A phenylalanine stands out on the surface where this binder docks: a large aromatic side chain on an exposed strand, bordered by small residues. It belongs to a DUF4469 domain-containing protein from Botrimarina, the target throughout. The starting binder is a small protein of one helix, a loop and two strands. All structures and binding effects here are computed, judged from modelled complexes and how favorable their interfaces look; nothing has been measured, and whether any design really binds is unknown.

Target sequence: MNLSTEAYGAVFAGGSVVLFARVAYSDESLVAPGDLSTAVYSVEEIDPCGVVDPVPVTGHTNVAVSPASLLSVGLETGSPWDVDEEGFNFRHEIDITAAPAFATAGKSYRIRFVLTPTAGQPIVVRFLIEAL

Starting binder sequence: GDDEEAEEAALLARIEAWKAENAELLAPPPEPEGDSKYRIELFIVNPYEVGGKTRYYLIHRAYYYQ

Predicted complex (target, then binder):
Amino acid sequence: MNLSTEAYGAVFAGGSVVLFARVAYSDESLVAPGDLSTAVYSVEEIDPCGVVDPVPVTGHTNVAVSPASLLSVGLETGSPWDVDEEGFNFRHEIDITAAPAFATAGKSYRIRFVLTPTAGQPIVVRFLIEAL
Amino acid sequence: GDDEEAEEAALLARIEAWKAENAELLAPPPEPEGDSKYRIELFIVNPYEVGGKTRYYLIHRAYYYQ
Repeated sequence: MNLSTEAYGAVFAGGSVVLFARVAYSDESLVAPGDLSTAVYSVEEIDPCGVVDPVPVTGHTNVAVSPASLLSVGLETGSPWDVDEEGFNFRHEIDITAAPAFATAGKSYRIRFVLTPTAGQPIVVRFLIEAL
Repeated sequence: GDDEEAEEAALLARIEAWKAENAELLAPPPEPEGDSKYRIELFIVNPYEVGGKTRYYLIHRAYYYQ
């Protein structure tokens, strides 16, 4: 059995996604925005066969995201969240107004967030998305 | 109108076909054992437009992360 370290999803080509997570420490207390010094994301076009190196998507490399805009102190609910009644503490909608992120139907894209705590190891959150 | 219902049904059918083709990947992985520092559950919500209205479709996979 292979353990996955990323979520899998789909997006309609030319559109965007809203990415949600519950990000916690091993004792299940939530990672708070004040715990982070920085957060960035990158989008790369991924060869599912692994033969071709990932290709950075223009406009979506090491894009800074404010920890306070990315994480909430507690779990939140509300539109567009309808997964459960527990909620999320991580939310980001990829902004495609200046540059598309998932432009080509049939391509796979990896969205990688690197959350850098003020202390401790980086938190890596990854989503692999097929454009439809 | 009727075009909106047909458009939405077609979009949802494309999503459901993708989910069926990828069902094994979409199954939640078992919780890892060992020195796990973080517990992370991930969710993707896919917006789409039908008749000028934004609708949302959940594609969900959870995993635990060390």

The phenylalanine is target Phe12. In the starting model, binder helix residues Leu11, Arg14 and Ile15 lie against it, as do Asn46 and Tyr48 from the first binder strand. That strand, roughly residues 37 to 48, also pairs its backbone with the target's. Helix residue Trp18 covers target Gly9 and Ala10, while Leu25 and Leu26 meet target Tyr8. Each step below tests one or more substitutions on the parent, the best design so far.

The first step concerns a polar strand residue beside Phe12. When Asn46→Leu is introduced into the parent, predicted binding to the target is left essentially unchanged, so the parent stays. The Asn46 side chain hydrogen-bonds to the backbone of target Ala10 and touches Phe12; Leu46 gives up that bond but packs on Val11 and Phe12. Greasy contact may simply offset the lost polar one.

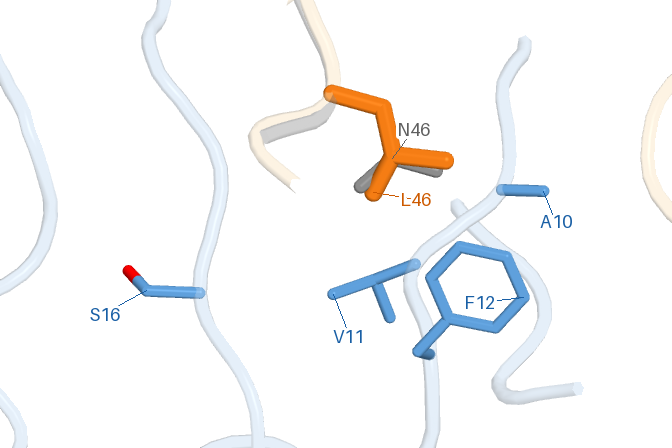
Asn46→Leu beside target Ala10, Val11 and Phe12, with the old side chain gray, the new one orange and target residues blue. Dashes in these pictures mark polar contacts in a single prediction; the text goes by what most predictions agree on, which may be fewer bonds.

When you put Ser36→Ala and Tyr63→Thr into the binder, predicted affinity for the target holds, and the parent is kept. Ser36, in the loop before the first strand, only grazes target Ser26; Ala36 gains a backbone hydrogen bond to it. On the second strand, Tyr63 lightly touches target Ser4 and Thr5, and Thr63 reaches neither steadily. Both positions probably had little contact to lose.

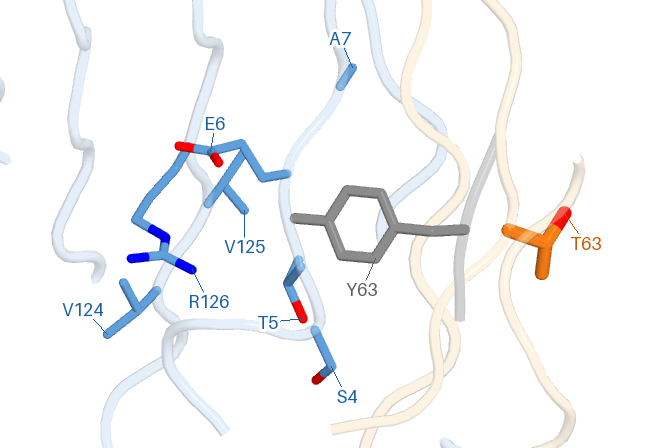
Tyr63→Thr on the second binder strand, near target Ser4 and Thr5.

Swapped into the parent, the combined Tyr38→Lys, Arg39→Tyr, Leu58→Val and Tyr65→Asn change impairs predicted binding to the target, so none is kept. Tyr38 packs on target Tyr25, Val31 and Ile123, and its side chain hydrogen-bonds to the backbone of Gln121. Arg39 pairs by backbone with Ala24, Leu58 covers Val83, and Tyr65 has no steady contact. The model does not place the new side chains reliably. Lysine's lack of an aromatic ring may hurt at position 38, but the four effects cannot be separated.

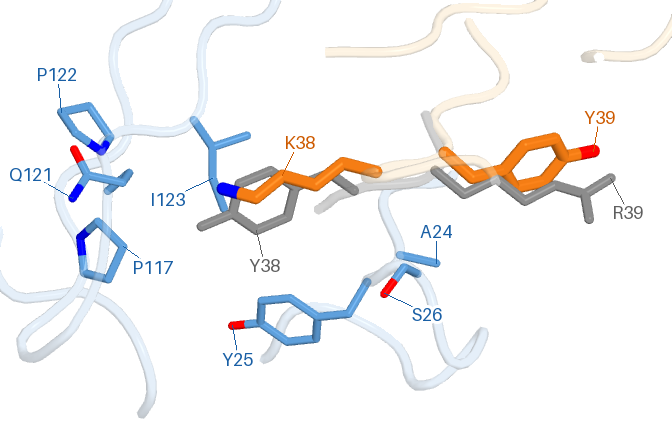
Tyr38→Lys and Arg39→Tyr on the first binder strand, near target Ala24, Tyr25, Gln121 and Ile123.

When His60→Asn and Tyr64→Val are introduced into the parent, predicted binding to the target is improved, and both carry forward. His60, on the second strand, has no steady contact, whereas the Asn60 side chain hydrogen-bonds to the backbone of target Tyr8. Tyr64 grazes Ser4; Val64 brushes Ser4, Thr5 and Val124. The new polar contact is a plausible contributor, though the pair was not split.

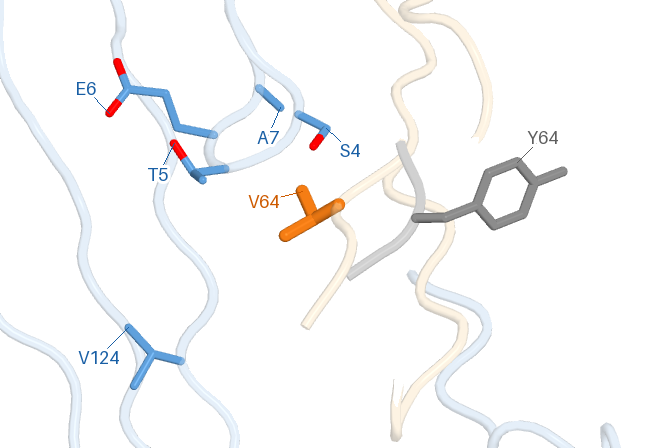
Tyr64→Val near target Ser4, Thr5 and Val124.

When you put Lys37→Arg and Glu41→Leu into the binder, predicted affinity for the target falls, and the parent stands. Arg37 keeps the backbone pairing with target Ser26 and adds packing on Gln121. Leu41 keeps its backbone pairing with target Arg22 and still packs there, but the salt bridge made by Glu41 is gone. Losing a negative charge opposite Arg22 is the likelier cause, though the two changes came together.

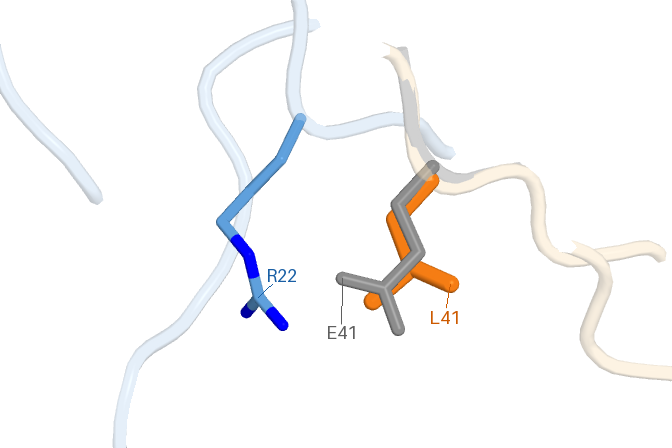
Glu41→Leu opposite target Arg22.

Swapped into the parent, the paired Phe43→His and Ile59→Arg change impairs predicted binding to the target, and is dropped. Phe43, mid-strand, packs on target Phe20, Ala21, Arg22, Trp81 and Val83; Ile59 sits on Gly9. Neither replacement is modelled with confidence. Histidine is smaller and more polar than phenylalanine, and arginine brings charge to a greasy spot, so either could be at fault.

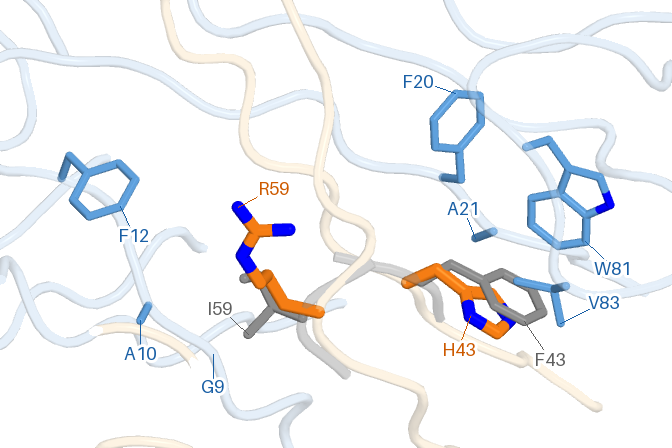
Phe43→His and Ile59→Arg, near target Gly9, Phe20, Trp81 and Val83.

When Trp18→Tyr and Ile40→Glu are introduced into the parent, predicted binding to the target is weakened severely, so both are rejected. Trp18 packs on target Gly9, Ala10, Glu130 and Leu132 and hydrogen-bonds to Glu130; Ile40 packs on Val23. The replacements have no dependable placement. Tyrosine is smaller than tryptophan, and glutamate puts charge against a valine; the model does not say which matters more.

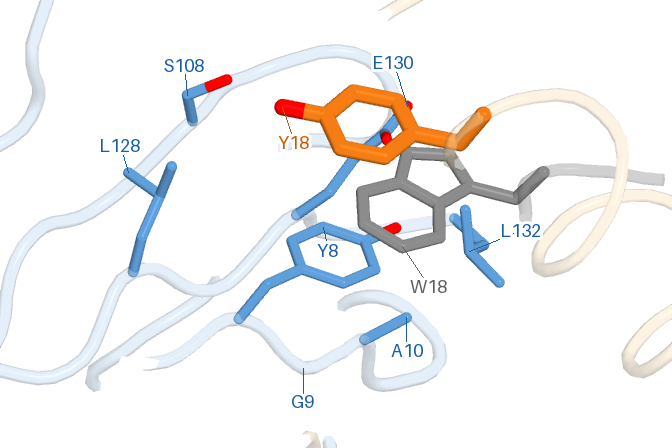
Trp18→Tyr on the binder helix, near target Gly9, Ala10, Glu130 and Leu132.

When you put Ser36→Ala and Asn46→Leu into the binder, predicted affinity for the target rises, and both join the parent. Ala36 still only grazes target Ser26. Leu46 again trades the hydrogen bond to Ala10 for packing on Val11 and Phe12. Elsewhere, binder Arg61 now forms a salt bridge with target Asp84. Leu46 alone made no clear difference in the earlier parent, so the gain may depend on the partner change or the new background.

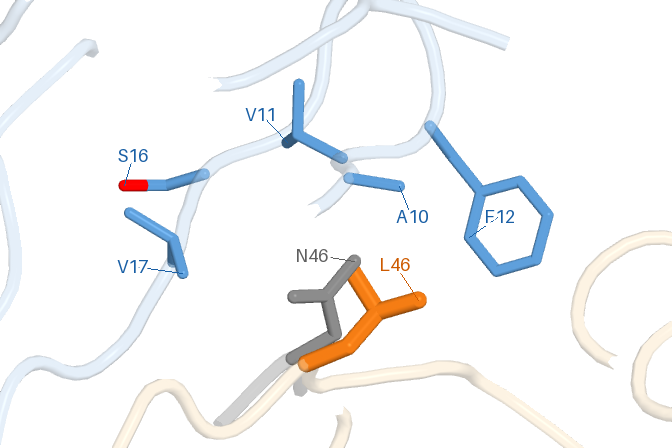
Asn46→Leu in the updated parent, beside target Ala10, Val11 and Phe12.

Swapped into the parent, the combined Arg14→Thr, Tyr38→His, Phe43→Ile and Asn60→Asp change greatly impairs predicted binding to the target, and is discarded. Arg14 packs on target Phe12, Tyr38 on Tyr25, Val31 and Ile123, and Phe43 on the Phe20–Trp81–Val83 patch, while Asn60 hydrogen-bonds to the backbone of Tyr8. None of the four new residues is placed confidently. Three of the replacements are smaller side chains, which may leave contacts unfilled, but no single one can be blamed.

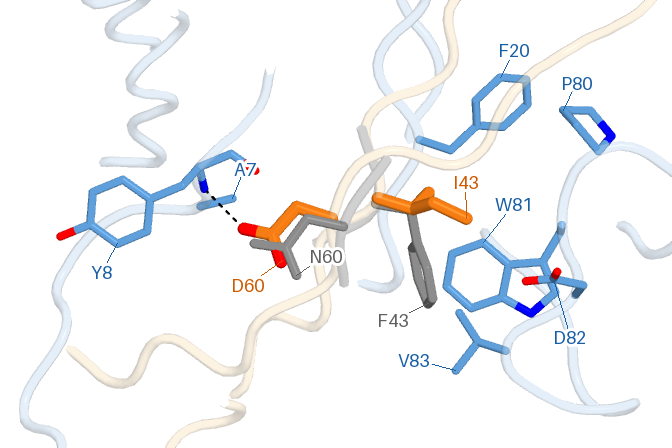
Phe43→Ile and Asn60→Asp, near target Tyr8, Phe20, Trp81 and Val83.

When Tyr63→Met is introduced into the parent, predicted binding to the target is improved, and Met63 is carried forward. Tyr63 lightly touches target Leu3 and Ser4; Met63 has no steady contact at all. The contacts therefore do not explain the gain.

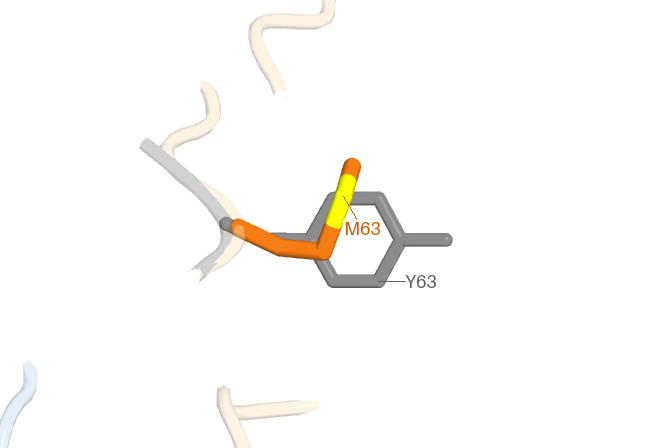
Tyr63→Met on the second binder strand, with no target residue close enough to be drawn.

When you put Leu26→Ala and Ala27→Val into the binder, predicted affinity for the target falls sharply, so the parent is unchanged. Leu26, near the helix end, packs on target Tyr8, and the much smaller Ala26 no longer reaches it. Residue 27 touches nothing steadily in either form. The lost greasy contact at 26 is the likelier reason, though not an isolated one.

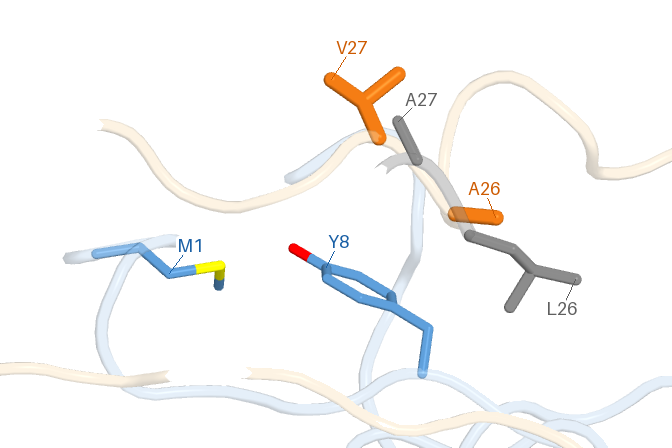
Leu26→Ala and Ala27→Val near the helix end, with target Met1 and Tyr8.

Swapped into the parent, the Pro47→Lys change boosts predicted binding to the target, and is kept. Pro47 packs on target Ser16, Val17 and Val18. Lys47 instead pairs by backbone with Ser16 and forms a salt bridge with Glu93. This substitution stands alone, so the gain is its own; the opposite charge facing Glu93 probably helps.

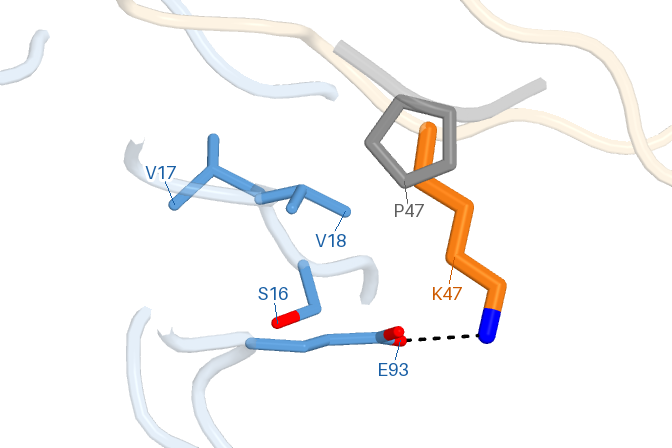
Pro47→Lys near target Ser16, Val17, Val18 and Glu93.

When Asn22→Arg is introduced into the parent, predicted binding to the target is left essentially unchanged, and Asn22 remains. Asn22, on the helix, barely meets target Glu130. Arg22 forms a salt bridge with Glu130, packs on Tyr8 and hydrogen-bonds to it. Why these added contacts bring no clear gain is not evident from the model.

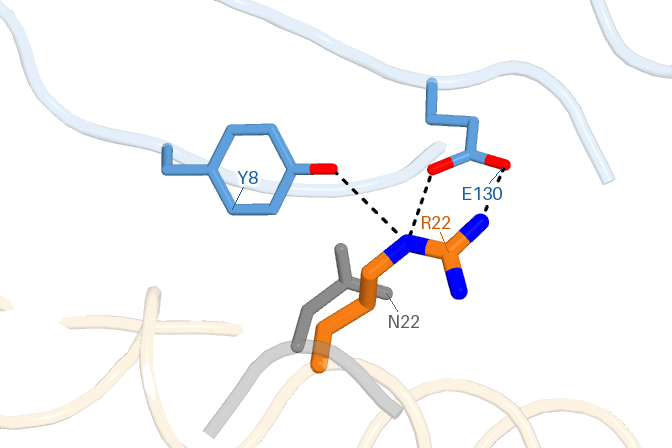
Asn22→Arg on the binder helix, beside target Tyr8 and Glu130.

When you put Lys19→Met and Ile59→Val into the binder, predicted affinity for the target holds, and the parent stays. Residue 19 has no steady target contact before or after. Ile59 packs on target Gly9 and Ala10; the slightly smaller Val59 keeps only Gly9. That modest trim appears tolerable.

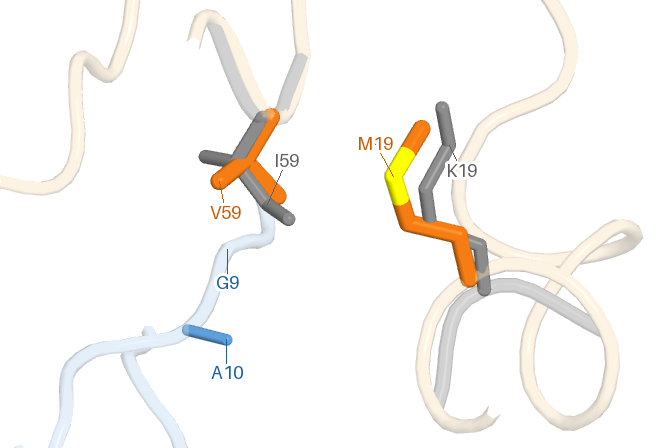
Lys19→Met and Ile59→Val, with target Gly9 and Ala10.

Swapped into the parent, the combined Glu41→Tyr, Tyr48→Phe, Tyr56→Thr and Ile59→Met change greatly impairs predicted binding to the target, and is abandoned. Tyr41 keeps the backbone pairing with target Arg22 but loses the salt bridge. Phe48 still packs on Phe12, and Met59 on Gly9 and Ala10. Thr56 keeps Pro80 but loses Val18. The missing charge at 41 is a reasonable suspect, as is the smaller side chain at 56.

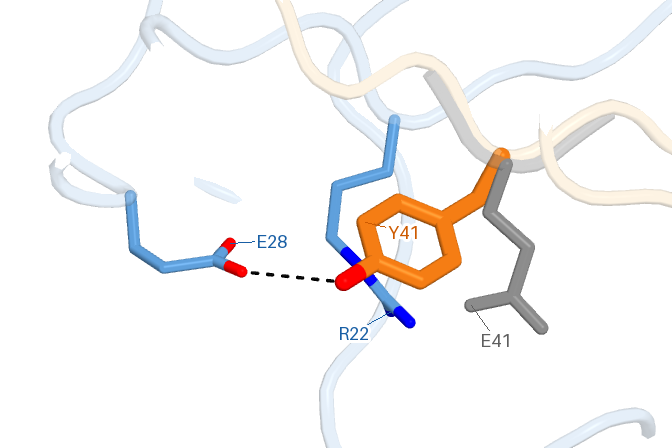
Glu41→Tyr near target Arg22 and Glu28.

When Asn22→Arg and Pro30→Ala are introduced into the parent, predicted binding to the target is left essentially unchanged, so neither is adopted. Arg22 again bridges to target Glu130 and packs on Tyr8. In the loop, Pro30 grazes Ser4 and Ala30 grazes Met1. Small losses elsewhere, at Lys37 and Leu42, may offset the helix contacts.

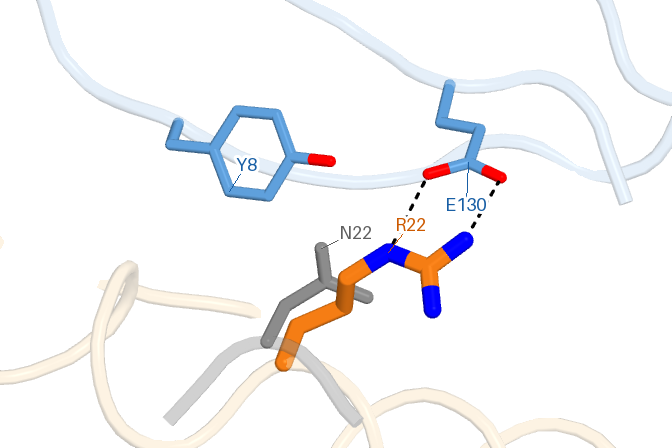
Asn22→Arg, tested with a loop change, beside target Tyr8 and Glu130.

When you put Ile15→Leu, Asn22→Arg, Pro28→Ala and Ile59→Val into the binder, predicted affinity for the target rises, and all four enter the parent. Leu15 keeps target Phe12 and adds Leu132; Arg22 bridges to Glu130; Val59 retains Gly9 and Ala10. Ala28 grazes Asn2 and Ser4, while neighboring Pro29 now packs on Leu3 and pairs by backbone with Ser4. Arg22 alone was neutral, so the benefit may come from another change or from the combination.

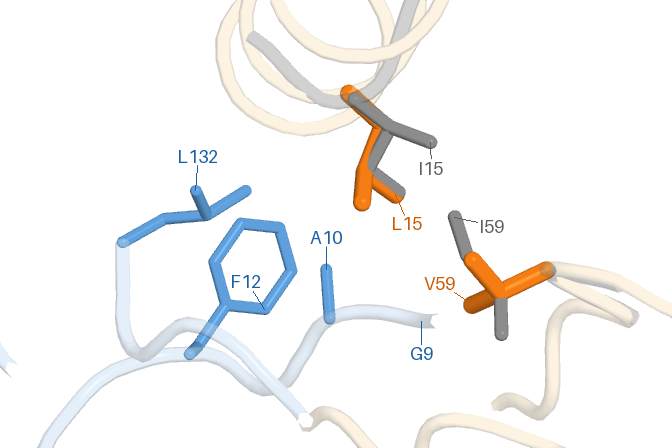
Ile15→Leu and Ile59→Val, near target Gly9, Ala10, Phe12 and Leu132.

Swapped into the parent, the paired Leu26→Met and Glu33→Leu change impairs predicted binding to the target, and is not kept. Met26 only skims target Tyr8, where Leu26 packs firmly. Glu33 grazes Ser26; Leu33 does not. The loop's backbone pairing with Ser4, through Pro29 and Glu31, also disappears. Weaker packing at 26 may contribute, but the shares are unknown.

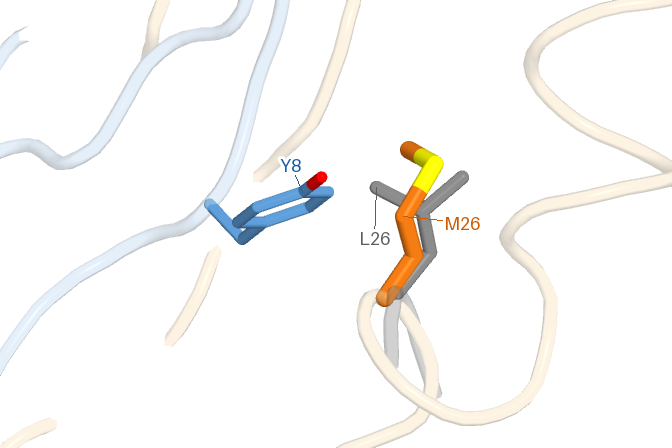
Leu26→Met on the binder helix, near target Tyr8.

When Pro29→Leu is introduced into the parent, predicted binding to the target is weakened, and Pro29 stays. Pro29 packs on target Leu3 and pairs by backbone with Ser4; Leu29 does neither steadily, and Glu31 loses its contacts with Leu3, Ser4 and Thr5. As a single substitution, this one owns the loss, which probably reflects the loosened loop.

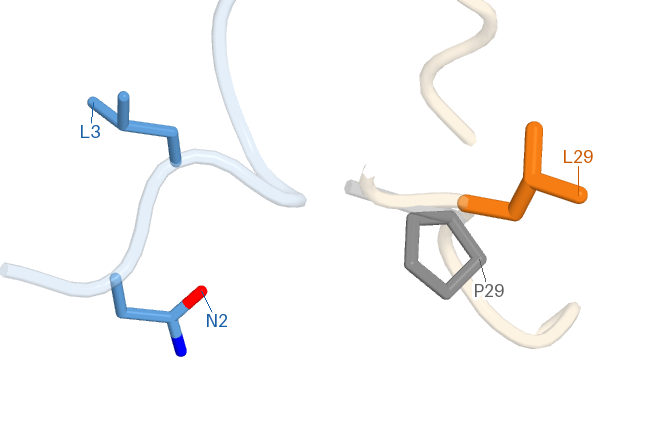
Pro29→Leu in the binder loop, near target Asn2 and Leu3.

The best design is therefore the parent that entered this step, with Leu15, Arg22, Ala28, Ala36, Leu46, Lys47, Val59, Asn60, Met63 and Val64 replacing the starting residues. Its predicted binding is far better than the starting binder's, and its interface is modelled with confidence.

Final binder sequence: GDDEEAEEAALLARLEAWKAERAELLAAPPEPEGDAKYRIELFIVLKYEVGGKTRYYLVNRAMVYQ

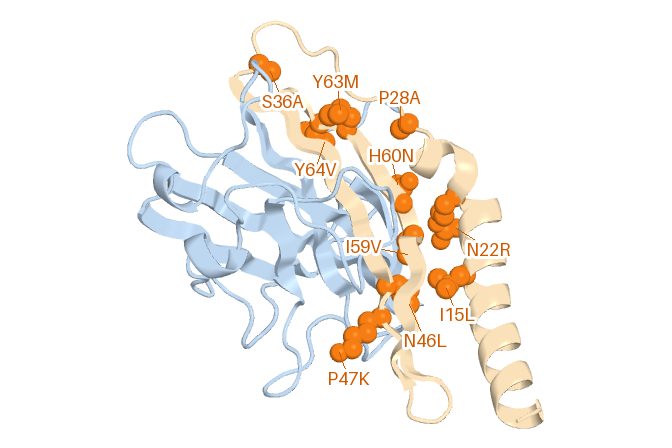
The whole final complex, with the target pale blue, the binder pale orange and the side chains that differ from the start shown as orange spheres.

The predictions favor a binder that covers target Phe12 and its neighbors with greasy side chains: leucine at 11, 15 and 46, helped by Tyr48. Trp18 fills the area over Gly9 and Ala10, and Leu26 covers Tyr8; both tested replacements at 26 accompany a loss. Position 59 accepts isoleucine or valine, while arginine there appeared only in a losing pair.

Along the first strand, large aromatics at 38 and 43 suit the target's greasy patches, and every replacement tried at either came in a losing combination. Charge should be matched: Glu41 faces target Arg22, and both designs without it fared worse, though never as a lone change. Lys47 facing Glu93 has the clearest support. Arg22 facing Glu130 is acceptable, but no benefit is shown for it alone. Asn60, which reaches the Tyr8 backbone, is favored with less certainty, because it arrived with Val64.

In the loop, Pro29 is best left alone. What to avoid, on this evidence, is shrinking the helix residues that cover Tyr8, removing the negative charge opposite Arg22, or placing charge against greasy target residues. Met63 is a reminder that a predicted gain can come without a visible contact to explain it.